User: How does this minibinder sit on its target, a DUF1871 domain-containing protein from Paenibacillus?

Target: MKFRAVSEQTKMNYMMWSIRREIIKENAYLNSLPYDPTPIMEIVKQLLDAWDPIGLLDMNALDDEYDGETRTLTIYITKHLLDLDAHNLNKEINKLFRTSFGEEYQDQDTSVEVAAAIVHTLRTNQILA

Starting design: MEEIIRFLLKNVKSEEEVSEFIKSYLRREFGNSSDSIANAILIRARKYARKALRIRKRIGEEQ

The two are predicted to dock like this:
């Protein structure tokens, strides 16, 4: 009993430290960019929140439910500006949401439409060629 | 990951409790991190607590 509780808390501590390390690395990367990535992040946030594939925003008023995924996808986009298209972005979206939500997320035809919308909006805003 | 879910289920009974539990944990383990770092950690960690609560709800009638 006591040994199991310690093991569980140790796993929680490790997870929290791991998340913190990831955030610090992501901040360092985003701060290293020679441009402001905020417009990319705003486009991604708008389209992921509108998509709401888990239904988190419909039931609760928190508007930050997908901000972690937004951040990760923004970083992916900044690293692939030269070759980004709807196909490779769709693959990354599905991979990201499977990682974040596990069995709660199933690959969806609607992710293709979201990927296409993100790419289209980035092009309209002259962030992609 | 199952261990983290079990830990969270022992400590959080409702979605209302999630943010306060994670904030309290962050203060204890990391002290006074900048608000932006603490908030980013909260957003990611909150997902695990919500996943745990949804799993509990899906399995049975219990809260």
């Amino acid at each position: 009993m006591k040994f199991r509780a310690v093991s569980e808390q140790t796993k929680m501590n490790y997870m929290m430290w791991s998340i913190r390390r990831e955030i610090i690395k992501e901040n360092a990367y985003l701060n290293s960019l020679p441009y402001d990535p905020t417009p990319i992040m705003e486009i991604v946030k708008q389209l992921l929140d509108a998509w709401d594939p888990i239904g988190l925003l419909d039931m609760n008023a928190l508007d930050d439910e997908y901000d972690g995924e937004t951040r990760t996808l923004t970083i992916y986009i900044t690293k692939h500006l030269l070759d980004l298209d709807a196909h490779n972005l769709n693959k990354e979206i599905n991979k990201l949401f499977r990682t974040s939500f596990g069995e709660e997320y199933q690959d969806q035809d609607t992710s293709v439409e979201v990927a296409a919308a993100i790419v289209h909006t980035l092009r309209t805003n002259q962030i992609l060629a | 990951m199952e261990e983290i879910i079990r830990f969270l289920l022992k400590n959080v009974k409702s979605e209302e409790e999630v943010s306060e539990f994670i904030k309290s944990y962050l203060r204890r383990e990391f002290g006074n991190s900048s608000d932006s770092i603490a908030n980013a950690i909260l957003i990611r960690a909150r997902k695990y607590a919500r996943k745990a609560l949804r799993i509990r709800k899906r399995i049975g009638e219990e809260q």

Advisor: All structures and binding effects here are computed, not measured. The binder's first two helices lay I4, F7, L8, Y25 and L26 across a greasy patch formed by target M12, M15 and M16. Binder loop residue F30 covers target M16, W17 and R20. On the third helix, A40 and I41 meet target I23, while binder R44, R46, K47, R50 and R54 form salt bridges with acidic target residues. This design is the initial template.

User: Is binding worse or better with L8Y+F30Q?

Advisor: Worse, by prediction. Y8 gives up target M12, Q30 leaves target M16, W17 and R20, and the binder shifts. Lost hydrophobic contact is the likely cost, though either replacement could be responsible.

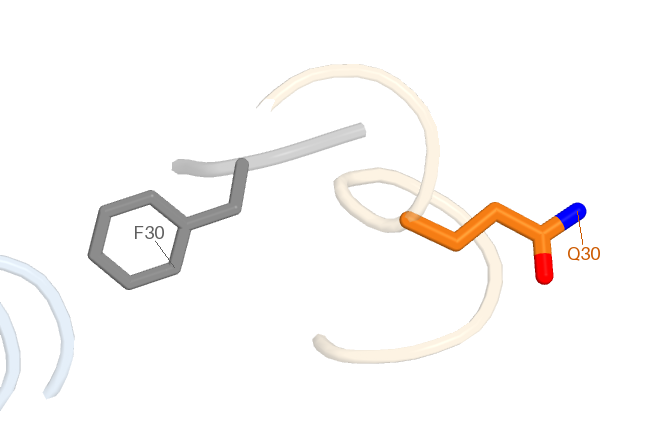
F30Q, with the old binder overlaid on the new pose: old side chain gray, new orange, and no target residue (otherwise blue) within range. These views use one predicted model apiece and draw its polar contacts as dashes; the description keeps to bonds found in a majority of the models.

User: Claim: I4E+L8S+I22V and the template bind about equally. True or false?

Advisor: True, they are predicted to be comparable. In a shifted pose, E4 hydrogen-bonds to target S18, S8 to the backbone of target K11, and V22 meets target M16. These contacts may offset the lost I4 packing. The template stays.

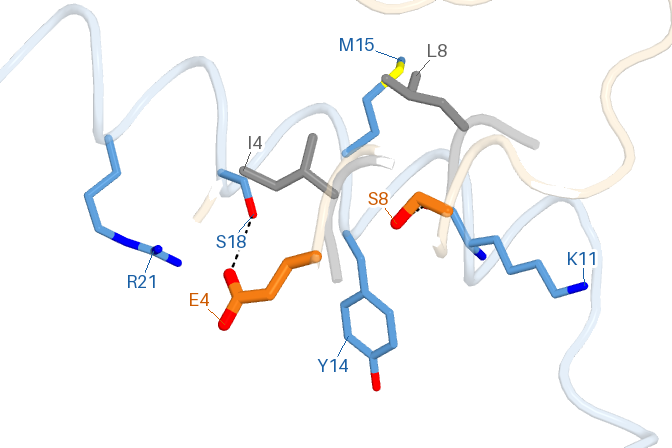
L8S and I4E near target K11, M15 and S18, with the old binder overlaid.

User: I'm worried R6Q+R46E+R58K might wreck binding. Should I be?

Advisor: Yes, binding is predicted to worsen. No reliable placement emerges. R6 and R58 only graze the target, whereas R46 pairs with target D64 and E65, so its charge reversal is the main suspect.

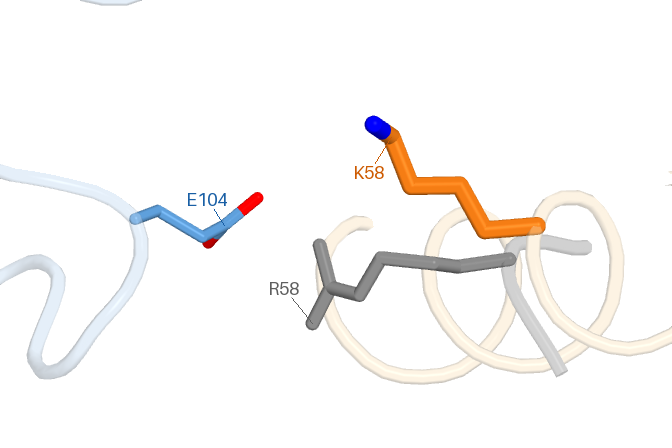
R58K near target E104, with the variant overlaid on the template's pose.

User: Can I order I41V+K51M without worrying about losing binding?

Advisor: Yes, predicted binding holds steady. The smaller V41 keeps target R20 and I23 but loses target I19, while M51 gains target T99 in a shifted pose. The trade appears even, and the template stays.

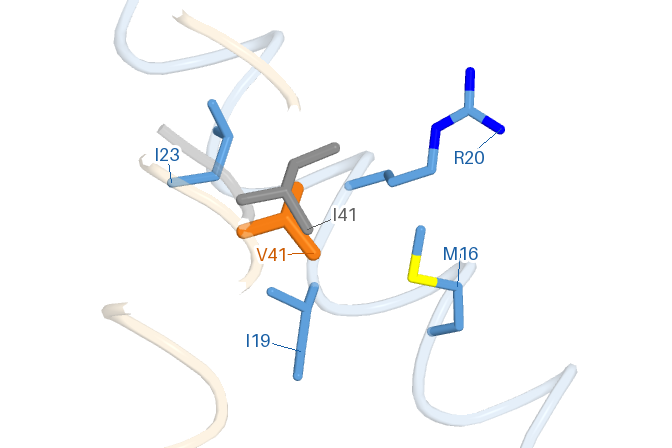
I41V beside target M16, I19, R20 and I23.

User: Does R6V+R44P make this a weaker binder?

Advisor: Yes, weaker in the prediction. Position 6 has little contact to lose, but P44 forfeits the salt bridges to target E22 and E26, and the binder docks differently. Proline may also distort the third helix.

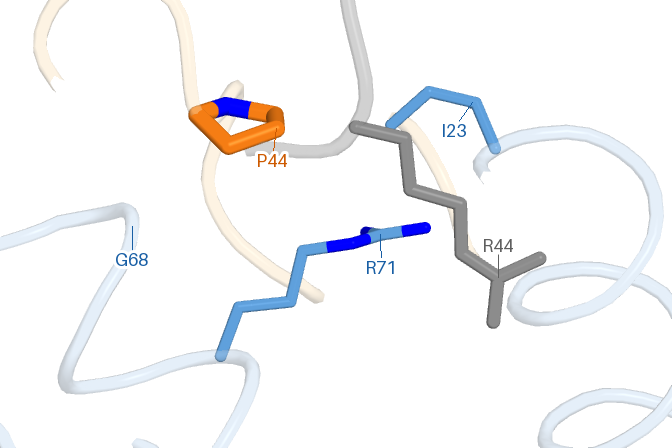
R44P near target I23, G68 and R71, with the old binder overlaid.

User: Would one anticipate Y25T+A40L+R50K binding less well than the template?

Advisor: Yes, weaker binding is expected. The short T25 still touches target M16 but loses target M12 and the hydrogen bonds to target N13, a plausible cause. L40 adds contact with target R71, and K50 preserves the bridge to target E65.

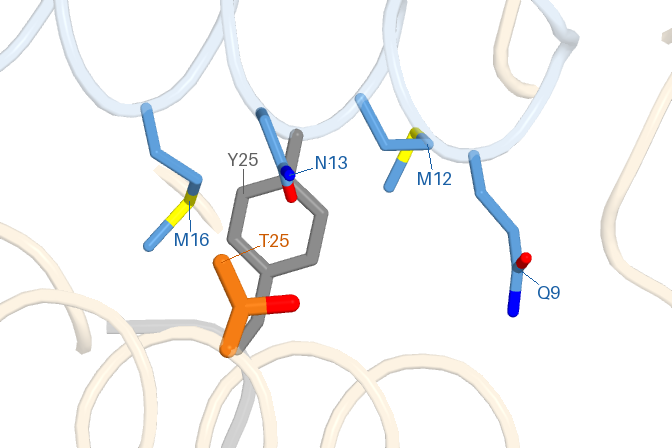
Y25T beside target M12, N13 and M16.

User: Is binding worse or better with S33D+I37T?

Advisor: Better, the predictions say. Both old side chains only skim the target. Now D33 forms a salt bridge with target R20 and T37 hydrogen-bonds to target N27, apparently giving this polar edge suitable partners. This variant becomes the template.

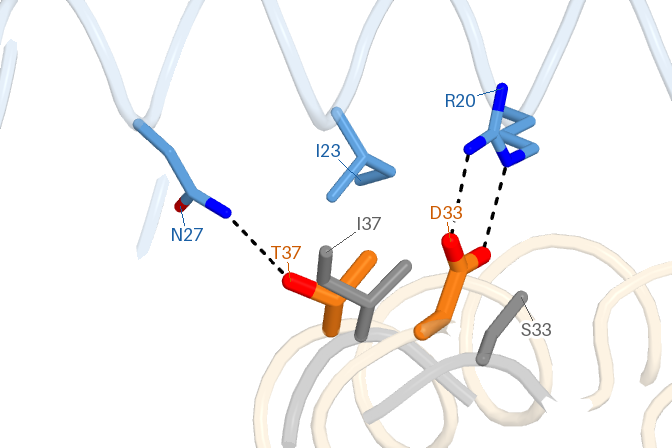
I37T and S33D beside target R20, I23 and N27.

User: True or false: F21Y+Y25R+R44K+Y48W binds about as well as the template?

Advisor: False; modelled binding is worse. Y21 and W48 keep their predecessors' contacts. R25 hydrogen-bonds to target N13 without nestling against it, and K44 bridges to target E22 but not E26. Arginine's broader charged group may span those acids better.

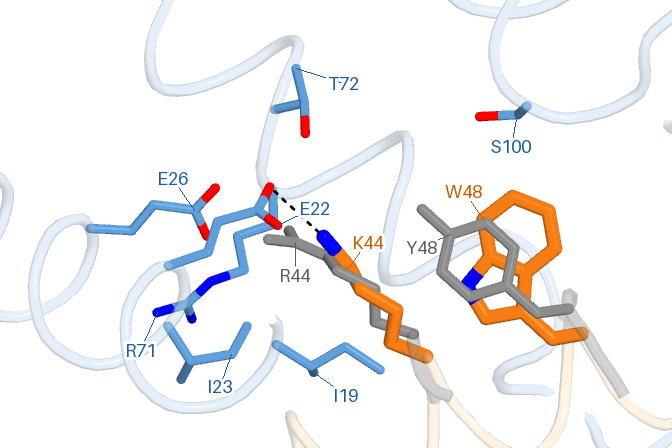
R44K and Y48W near target I19, E22 and E26.

User: Should I worry that F7Y+Y25I+R44L might wreck binding?

Advisor: Yes, predicted binding is far worse. The variant cannot be placed reliably, so its contacts are unknown. Chemically, I25 cannot reproduce tyrosine's hydrogen bond to target N13, L44 cannot pair with acids, and Y7 adds a hydroxyl to a ring that lay against target M12.

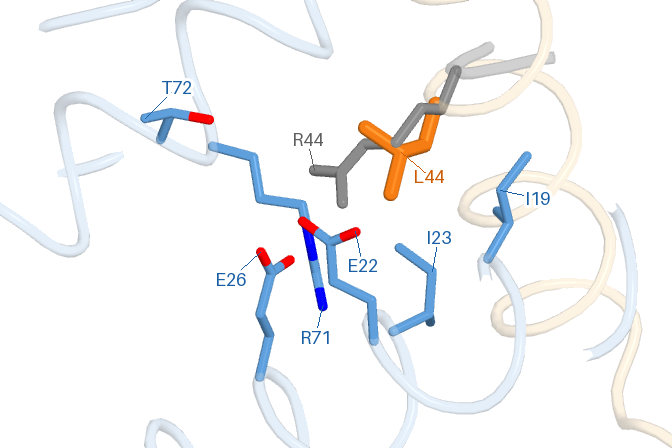
R44L beside target I19, E22, E26 and R71.

User: Can I order E2N+K23R without losing binding?

Advisor: Yes, binding is expected to hold. Neither position makes lasting contact with the target before or after, and neither replacement is kept.

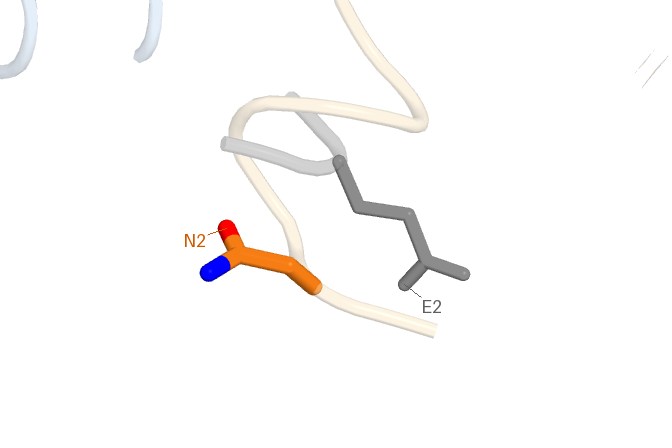
E2N, with no target residue close enough to show.

User: Does M1L+R54E weaken the binder?

Advisor: Yes, computed binding is weaker. Position 1 remains marginal. E54 loses the salt bridge to target E104 and, in a shifted pose, approaches target E103, where repulsion may outweigh a new backbone hydrogen bond.

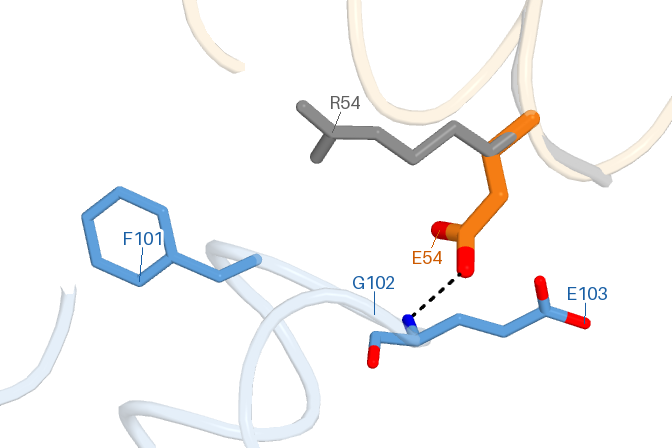
R54E near target F101, G102 and E103, with the old binder overlaid.

User: Would one expect E2N+I4L+I22L+L26I to bind less well than the template?

Advisor: No, better binding is predicted. L4 keeps target M12 and M15 and adds target M16, which L22 and I26 also now press against. N2 stays clear. A snugger fit around that methionine probably helps, though no single replacement can take credit. This variant is the new template.

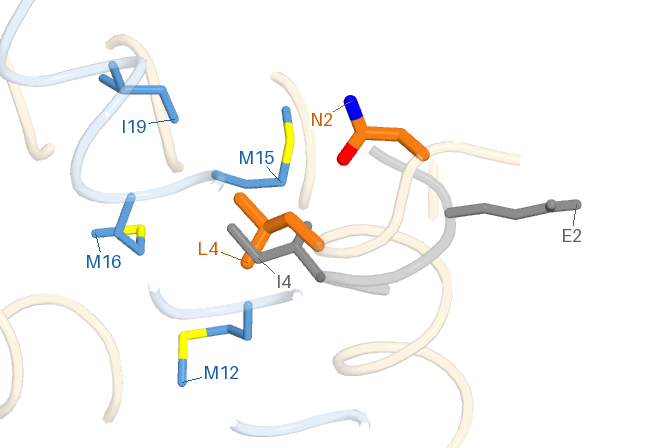
I4L and E2N, with target M12, M15, M16 and I19.

User: Is binding worse or better with L22M+F30E+N39H+R46H?

Advisor: Far worse, as modelled. M22 and E30 both let go of target M16, and E30 also abandons target W17 and R20. H46 loses the bridges to target D64 and E65. The binder shifts, and a hydrogen bond from H39 to target D64 seems poor compensation.

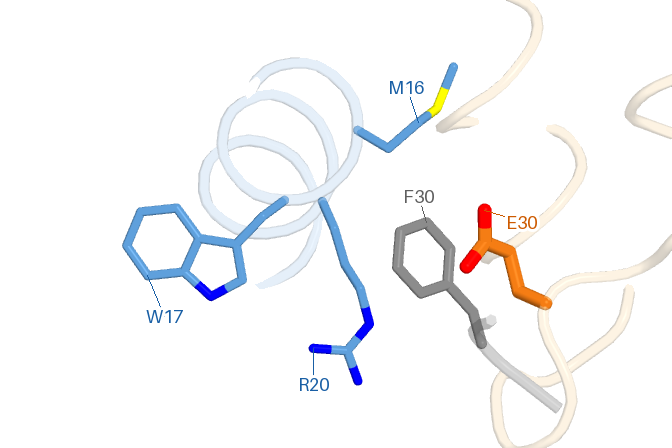
F30E near target M16, W17 and R20.

User: Claim: N11R+A40L+I41M+K47Q and the template bind about equally. True or false?

Advisor: False; the variant is predicted to bind far worse. R11 sits clear, Q47 trades target S100 for a hydrogen bond to target E69, and L40 and M41 actually gain contacts. Those changes don't explain the drop, though the bulkier pair might disturb the fit, since T37 loses target N27.

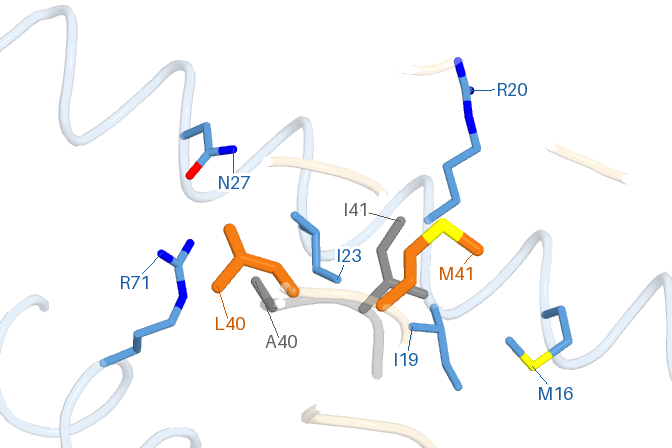
I41M and A40L near target I19, R20, I23 and R71.

User: I'm worried about I41D+R44H+K47M. Should I be?

Advisor: Yes, binding is predicted to fall sharply. No dependable pose is found. D41 puts a charge where isoleucine rested on target I23, and the other replacements remove positive charges facing an acidic surface. Each could contribute.

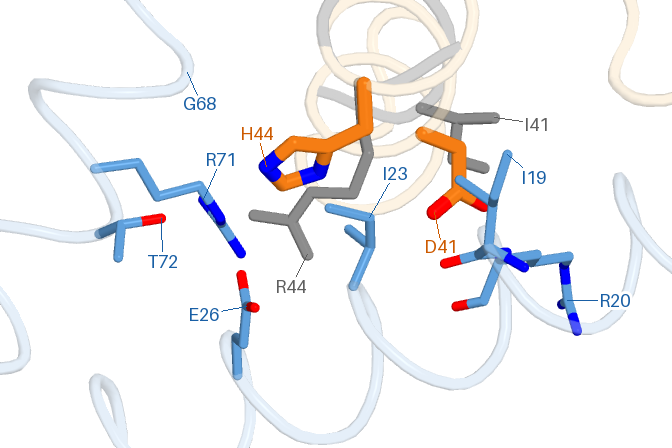
R44H and I41D near target R20, I23 and E26, overlaid on the template's pose.

User: Can I order E3P+L42Y+A49G without fear of losing binding?

Advisor: Yes, predicted binding improves greatly. P3 keeps contact with target K11 and adds target M15; proline is nonpolar and is often tolerated at a helix's start. Positions 42 and 49 stay off the interface, so the contacts explain little of so large a gain. All three replacements enter the template.

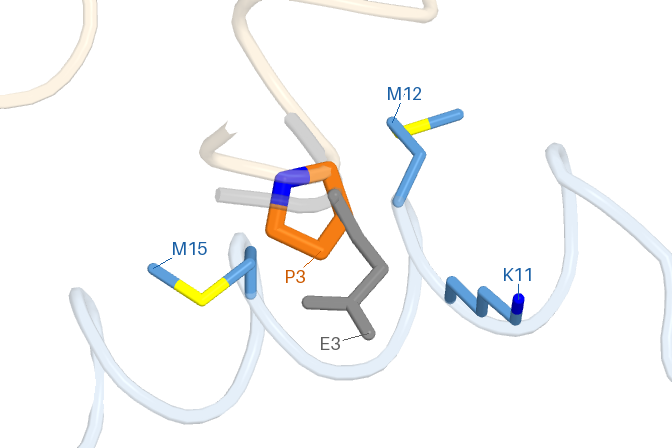
E3P beside target K11, M12 and M15.

User: Does L4V+F30V+A40P+R54Y make a weaker binder?

Advisor: Yes, a far weaker one by prediction, with no trustworthy placement. The valines shrink side chains that covered target M16, Y54 cannot form a salt bridge with target E104, and P40 may disrupt its helix. Their effects cannot be separated.

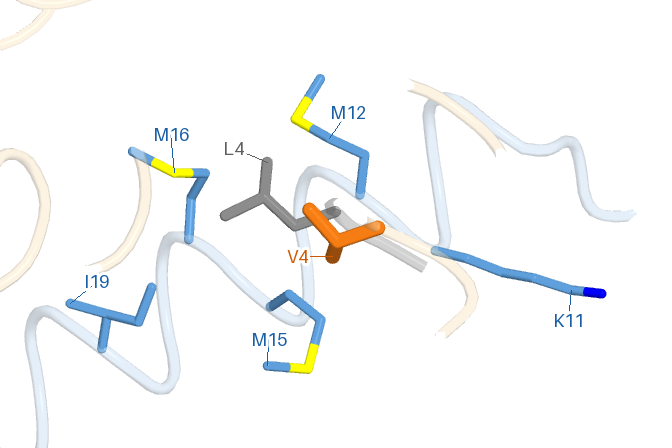
L4V near target M12, M15 and M16, overlaid on the template's pose.

User: Would one anticipate weaker binding from R46K+K47E?

Advisor: Yes, weaker binding is expected. K46 keeps the bridge to target D64 but loses target E65. E47 turns an attraction to target E69 into a meeting of like charges, which probably adds to the cost.

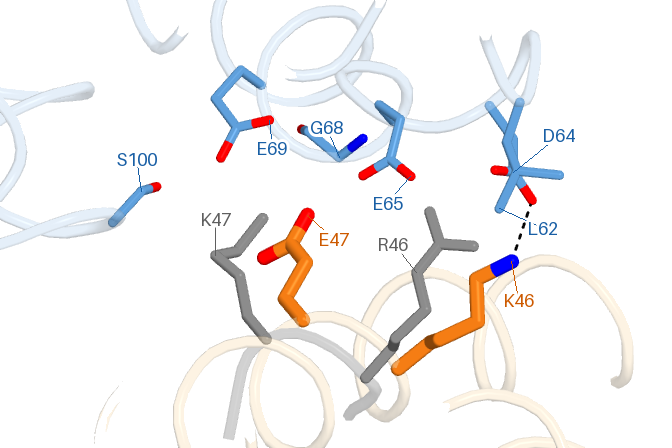
K47E and R46K beside target D64, E65 and E69.

User: Is binding worse or better with I26F+T37L?

Advisor: Worse, according to the prediction. F26 still meets target M16, while L37 exchanges the hydrogen bond to target N27 for contact with target I23 and I24. The polar bond may be worth more, or the larger F26 may fit less well.

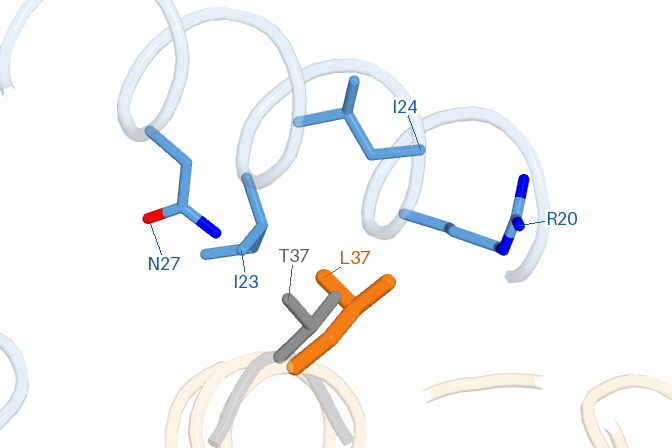
T37L beside target I23, I24 and N27.

User: Which design comes out best?

Advisor: The one combining S33D+I37T, E2N+I4L+I22L+L26I and E3P+L42Y+A49G. It is predicted to bind far better than the start, with a confidently modelled interface.

Final design: MNPLIRFLLKNVKSEEEVSEFLKSYIRREFGNDSDSTANAIYIRARKYGRKALRIRKRIGEEQ

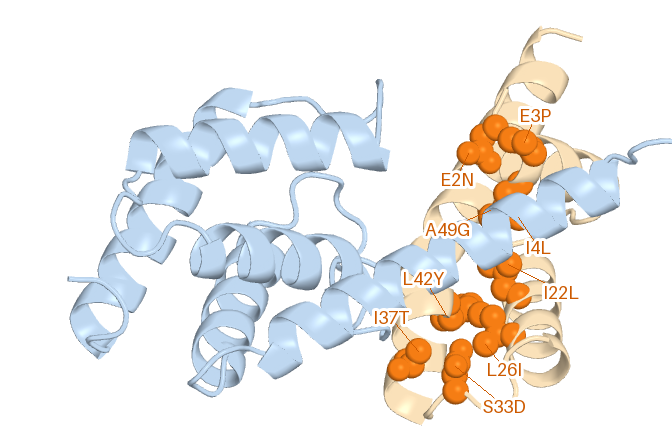
The final complex, with the target pale blue, the binder pale orange and changed side chains as orange spheres.

User: What does this target want from a binder?

Advisor: The predictions favor close nonpolar cover over target M12, M15 and M16, supplied by binder P3, L4, L22 and I26 and the aromatic F7, F21, Y25 and F30. Against target I23, they favor the modestly sized binder A40 and I41. Around this core they favor matched polar partners: binder Y25 for target N13, binder D33 for target R20, and binder T37 for target N27.

Along the binder's third helix they favor positive charge, especially arginine at 44 and 46, where each reaches neighboring target acids, supported by K47, R50 and R54. They disfavor variants that remove or reverse those charges, lose the rings at 25 or 30, enlarge A40, or put proline inside that helix. Because the replacements come in groups, each single-position preference remains an inference.